Reading a Minibinder Interface on a Cytochrome c Domain

The surface we are looking at is mostly loop, with a short stretch of helix alongside. It offers hydrophobic side chains, acidic and polar groups, and exposed backbone. It belongs to our target, a cytochrome c domain-containing protein from Bacteroidota, and an 83-residue minibinder covers it with two helices.

Here is the target: MKKTLVGLALLALAGGPALAQKKPAPKAKIPAKKTATAGVPAASLLQGKSIYTQYCLTCHQADGGGVDGLNPPLTKTDYVLGDKTRLVRVLLNGLQGVDINGEPYNNVMPSQDYLNDQQMADVLTFVRNSFGNKASAVKAAEVKAVRVANKK

And here is the starting binder: NKLAGLSPGGRRRVRLRRLRKILRQVEGKLKLVAEVIADAKAAIAAESDAEQLEKLKKALKVTKRLQQQFKNNIAETRRRIAQ

The two are predicted to dock like this:
Amino acid sequence: MKKTLVGLALLALAGGPALAQKKPAPKAKIPAKKTATAGVPAASLLQGKSIYTQYCLTCHQADGGGVDGLNPPLTKTDYVLGDKTRLVRVLLNGLQGVDINGEPYNNVMPSQDYLNDQQMADVLTFVRNSFGNKASAVKAAEVKAVRVANKK
Amino acid sequence: NKLAGLSPGGRRRVRLRRLRKILRQVEGKLKLVAEVIADAKAAIAAESDAEQLEKLKKALKVTKRLQQQFKNNIAETRRRIAQ
Repeated sequence: MKKTLVGLALLALAGGPALAQKKPAPKAKIPAKKTATAGVPAASLLQGKSIYTQYCLTCHQADGGGVDGLNPPLTKTDYVLGDKTRLVRVLLNGLQGVDINGEPYNNVMPSQDYLNDQQMADVLTFVRNSFGNKASAVKAAEVKAVRVANKK
Repeated sequence: NKLAGLSPGGRRRVRLRRLRKILRQVEGKLKLVAEVIADAKAAIAAESDAEQLEKLKKALKVTKRLQQQFKNNIAETRRRIAQ
């Protein structure tokens, strides 16, 4: 149990914290409303961001930009914005040896099949609606259908 | 493309700048993935449910594979810088 007694924290108590807690919810000036596309659940975006941070960010970076010649970008690529079945298969089986936006990338994306259907749906929904992307959500039922078909 | 108007020395300087940026990025990934591996090992040590343990071990195996890939990327990028 560690208490940080930095004087700045005490200065924040100058009447502001209590009023800030009681402040009406800020007017909806936050761009978050503009990122919530019809049919894209806010909960999926939030959970998808968490999963992205945990499992995807190390390769694809915080901005989805990847690394030249090594890890492909996620911004406005045919894989991310195109066929959902193909995109789900990338998570299930991994990906190597394909050009993205006409450029080769040398690293192998490993299978992420330890993620369950809802986790895959949420992270793909996040990616399809982040980094400048705008596309429909991915549902857990869609992931399940692809996973069952992929067992062949 | 910026390379089209450059002398051979200018083209080499642009290439080296790009390679050094890649090297910094992958070195950062290697540091980050080491932290992820440490956290995964701690989670495995604390987990008692057999099914959850198997998922954590699989995630750790994948993360270790990524670590090796980043080490290989660093070695190759350093080789290209030396050319």

Every structure and every effect on binding comes from a computer model, and none is measured. Each candidate makes one change to the template, meaning the best binder so far.

We begin with Q69I, in the binder's second helix. The glutamine rests against target N107 and V108 and hydrogen-bonds to the V108 backbone. Against the template, the prediction comes out far worse. The model cannot place this binder with confidence, so we can only infer that a branched, nonpolar side chain fits this loop poorly. We keep the glutamine.

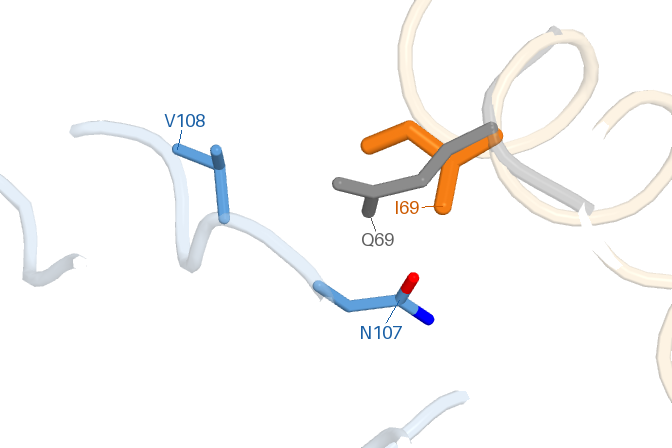
Q69I is laid onto the earlier pose beside target N107 and V108, with the old side chain gray, the new one orange and target residues blue. Only one of the repeated predictions is pictured each time, with dashes for its possible hydrogen bonds; a bond that most other predictions lack is treated as absent in the text.

Next is K55R, in the same helix, where the lysine only grazes target Y114. This candidate should bind far more tightly than the template. The arginine hydrogen-bonds to the Y114 backbone and lies against target N116, while target T58 gains contact with binder F70 and loses binder L32. Arginine's broad, donor-rich tip probably reaches backbone that lysine misses. This becomes the template.

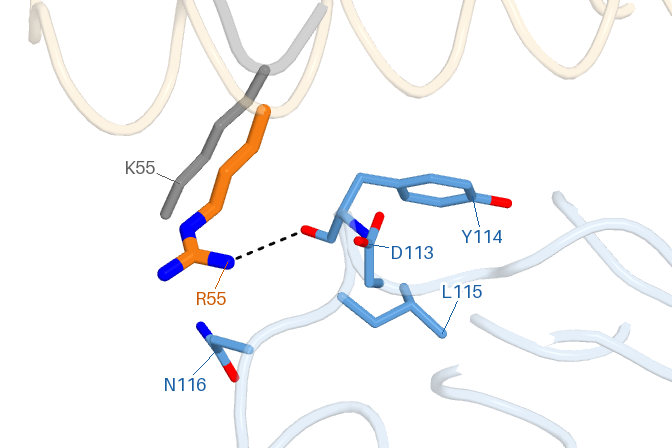
K55R is shown with target D113, Y114, L115 and N116.

Here we examine L66Y, at a second-helix leucine that touches target C59 and P110. Predicted binding is essentially unaffected. The tyrosine keeps those contacts and adds a hydrogen bond to target Q112, which may only repay the cost of taking its hydroxyl out of water. The leucine stays.

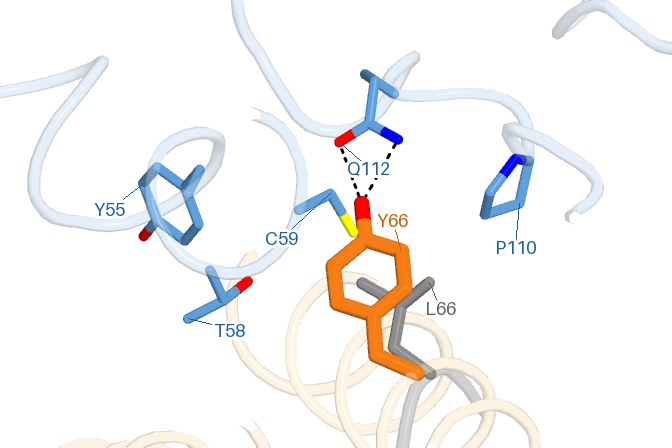
L66Y is shown among target Y55, T58, C59, P110 and Q112.

Q69Y returns to the glutamine that meets target N107 and the V108 backbone. Its computed affinity falls far below the template's. The binder takes a different pose, in which the tyrosine has no lasting partner. As with isoleucine, the likely trouble is that this spot suits a slender polar side chain. We set it aside.

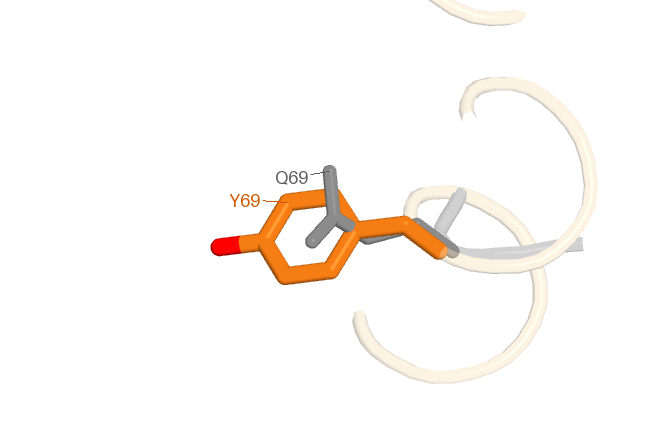
Q69Y is shown with the old binder laid onto the new pose and no target residue near enough to draw.

A turn along the helix, N73S replaces an asparagine that leans on target L70 and hydrogen-bonds to target N107. The binder is now expected to bind much less readily. Its pose shifts, and the serine makes no stable contact, plausibly because it is too short to reach those partners. The template stands.

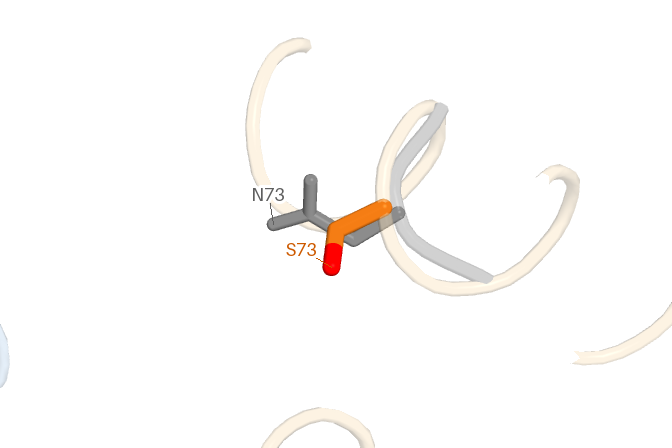
N73S is shown with the old binder laid onto the new pose and no target residue within drawing range.

S48A sits in the binder's connecting loop, where the serine has no regular contact with the target. In sum, the model calls it a neutral change. Alanine also stays clear of the target, which probably explains the indifference. We keep the serine.

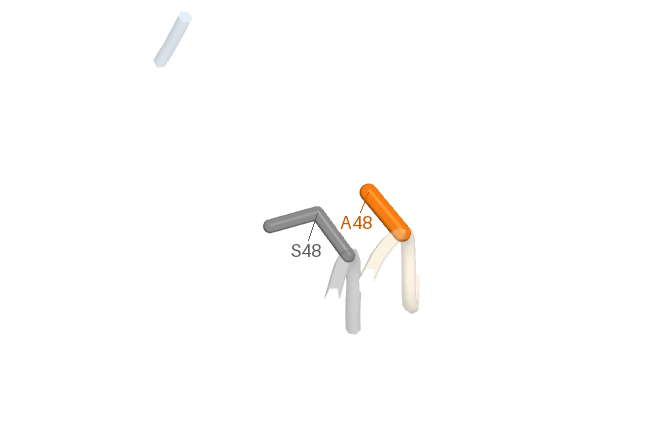
S48A is shown with no target residue close enough to draw.

With F70A, we trim a second-helix phenylalanine that presses against target T58 and C59. Compared with the template, the computed result is far worse. No reliable pose emerges. Presumably the ring buries surface on the target's helix that a methyl group cannot cover. The phenylalanine remains.

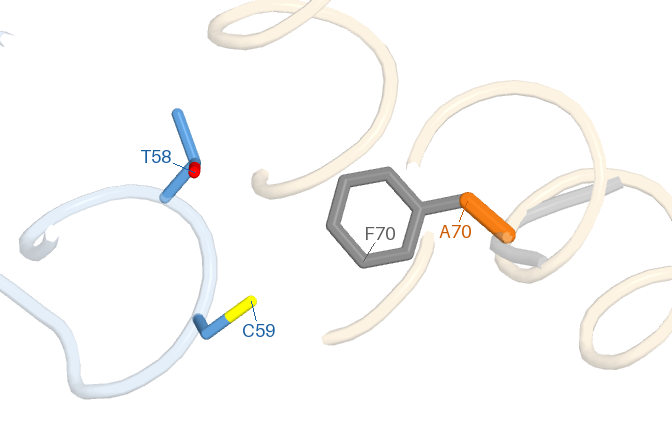
F70A is laid onto the earlier pose beside target T58 and C59.

Over on the first helix, Q25F replaces a glutamine that touches target V67. This variant should bind less tightly than the template. The pose changes, and the ring finds no consistent contact. A hydrophobic neighbor apparently does not guarantee a fit for something so bulky and rigid. We retain the glutamine.

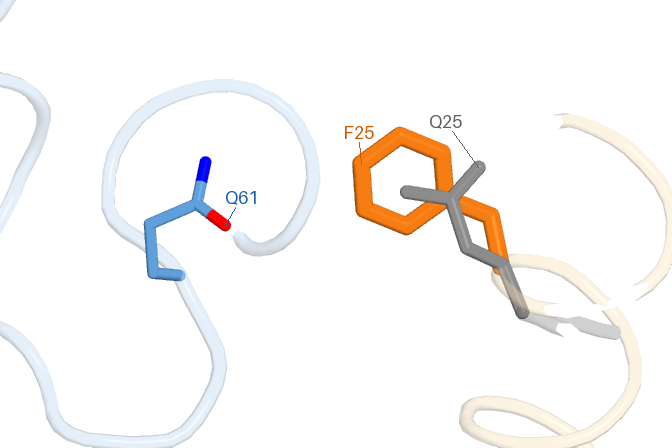
Q25F is shown near target Q61, with the old binder laid onto the new pose.

Now consider A43K, late in the first helix, where the alanine has no settled contact with the target. Modelled binding is enhanced. The lysine just brushes target Q54, and binder L32 regains target T58. Such light contacts do not really explain the gain. A43K joins K55R in the template.

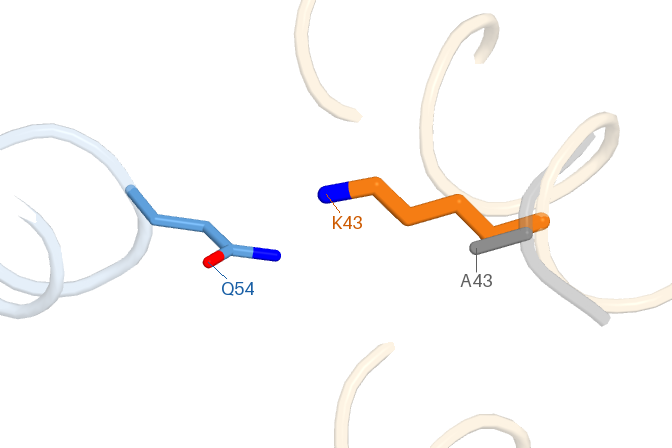
A43K is shown beside target Q54.

R80Q alters an arginine near the end of the second helix, with no steady partner on the target. Predicted affinity holds at about the template's level. The glutamine is equally uninvolved, and binder L32 leaves target T58, suggesting that this contact matters little. We do not adopt the change.

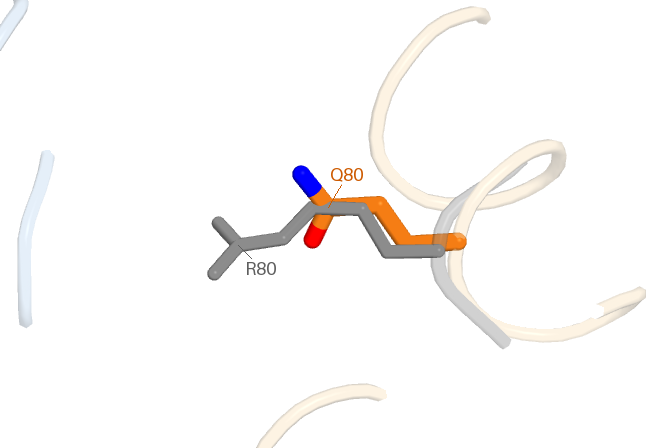
R80Q is shown with no target residue near enough to appear.

R55L exchanges the arginine that bonds to the backbone of target Y114 and lies along N116. In the model, the binder now engages far less readily. Leucine touches Y114 but its side chain cannot donate a hydrogen bond, and binder K29 also loses a bond to target N71. Together with the lysine result, this suggests that arginine's reach and bonding geometry matter more than charge or hydrophobic contact alone. Arginine stays.

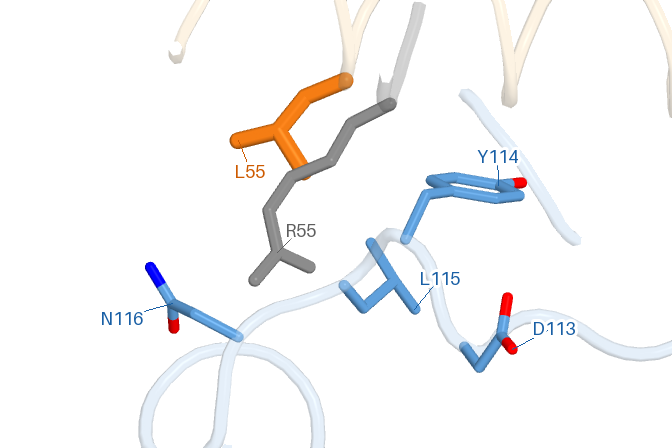
R55L is shown against target D113, Y114, L115 and N116.

V62I enlarges a second-helix valine nestled against target P110 and Y114. The predicted verdict is a setback. Isoleucine has the same partners, so the contacts alone do not tell us why, though the extra carbon may crowd a snug site. We keep valine.

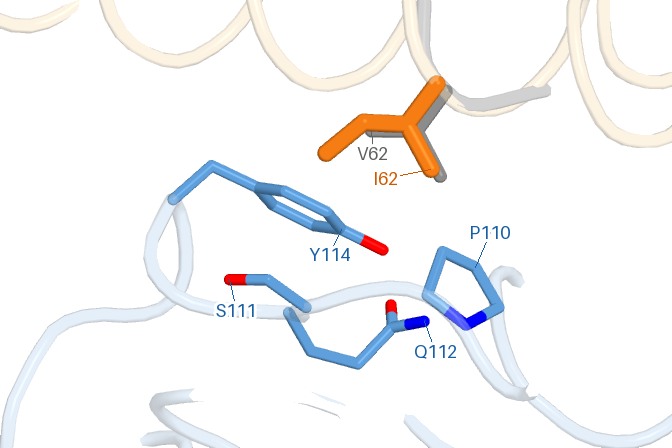
V62I is shown with target P110, S111, Q112 and Y114.

Nearby, R65F replaces an arginine that only skims target P110. Candidate and template come out roughly equivalent in the prediction. The ring settles on target V108 and P110. Meanwhile binder V33 takes over from L32 at target T58, and binder K29 loses its bond to target N71. Gains and losses may cancel, and the template is unchanged.

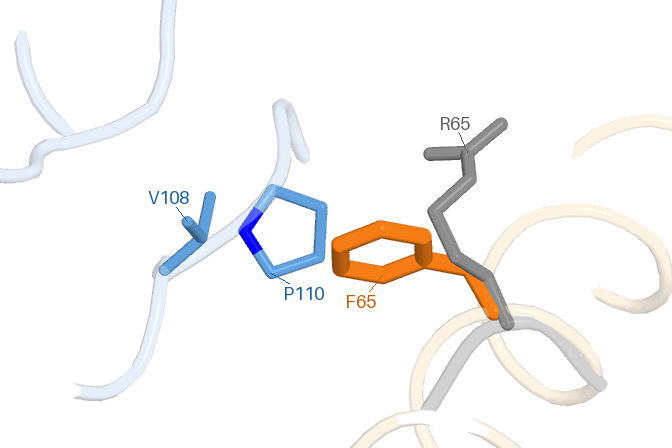
R65F is shown beside target V108 and P110.

K29S shortens a first-helix lysine that touches target V67 and hydrogen-bonds to target N71 and the backbone of T58 and C59. We expect this candidate to bind more tightly than the template. Serine keeps the T58 backbone bond and makes another to target Q61. Binder R18 comes to rest against target D68, while binder L32 leaves T58. A short hydroxyl side chain may bond here without the cost of immobilizing a long, charged one. K29S is carried forward.

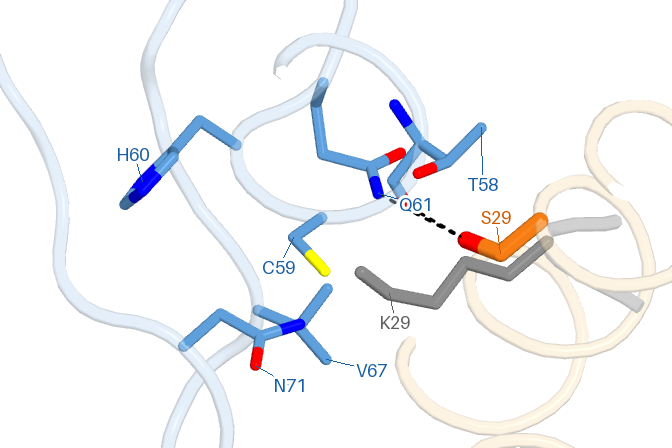
K29S is shown among target T58, C59, H60, Q61, V67 and N71.

Here we look at N73D, which puts a charge in place of the asparagine that meets target L70 and N107. Computed binding is about the same. Aspartate preserves the L70 contact and the N107 hydrogen bond, so, recalling serine, length and shape seem to be what counts. Binder Q69 loses its bond to the target V108 backbone, hinting that its value goes beyond that bond. We stay with asparagine.

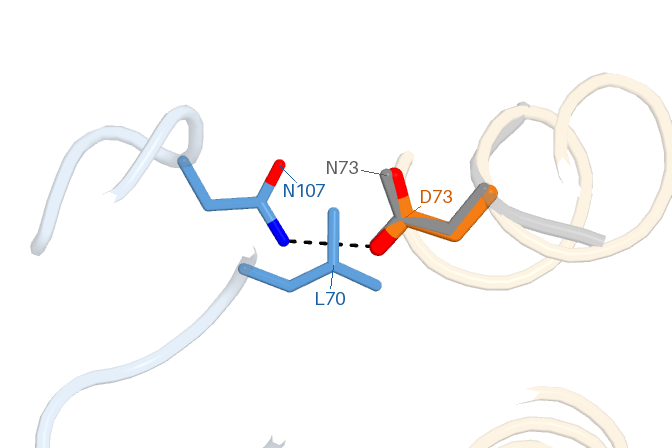
N73D is shown with target L70 and N107.

I22Y replaces a first-helix isoleucine lying across target V67 and D68. The binder is now predicted to bind far less readily. Tyrosine touches D68 but not V67, and binder R18 loses both its packing and its salt bridge with D68. The large ring probably disrupts that whole cluster, and we leave it out.

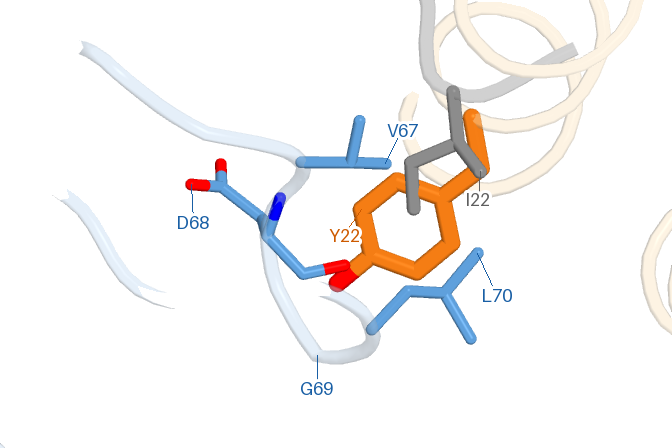
I22Y is shown beside target V67, D68, G69 and L70.

The best design in the series therefore carries K29S, A43K and K55R. Its interface is modelled with confidence, and it is predicted to bind far better than the start.

Its sequence is: NKLAGLSPGGRRRVRLRRLRKILRQVEGSLKLVAEVIADAKAKIAAESDAEQLERLKKALKVTKRLQQQFKNNIAETRRRIAQ

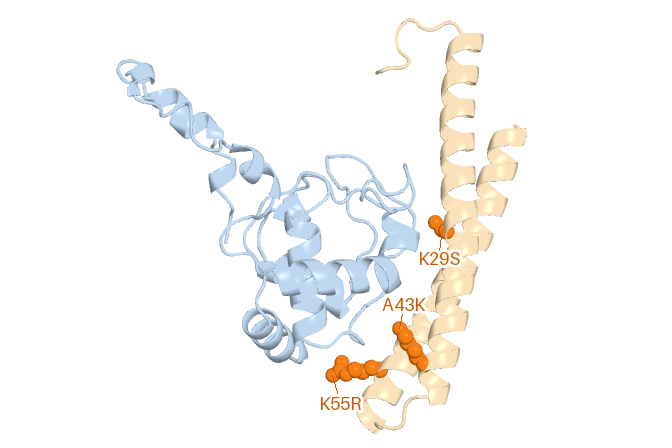
The whole final complex shows the target in pale blue and the binder in pale orange, with the K29S, A43K and K55R side chains as orange spheres.

So what does this target want? On the binder's second helix, the predictions favor arginine at 55 to reach the backbone of target Y114, a compact valine at 62 against target P110 and Y114, and phenylalanine at 70 over target T58 and C59. Facing target N107 and its neighbors, they favor glutamine at 69 and asparagine or aspartate at 73. Position 66 accepts leucine or tyrosine.

On the first helix, they favor isoleucine at 22 and glutamine at 25 against target V67, serine at 29 to bond with target T58 and Q61, and, for less clear reasons, lysine at 43. Salt bridges from binder R18 to target D68 and from binder K58 to target D113 flank the modelled interface, though no candidate changes those residues.

The predictions argue against aromatic rings at binder positions 22, 25 and 69, isoleucine at 62 or 69, leucine at 55, and shrinking 70 or 73. Extra contacts at 65 and 66 bring no predicted gain, so on this surface the fit of a side chain appears to matter more than how much it touches.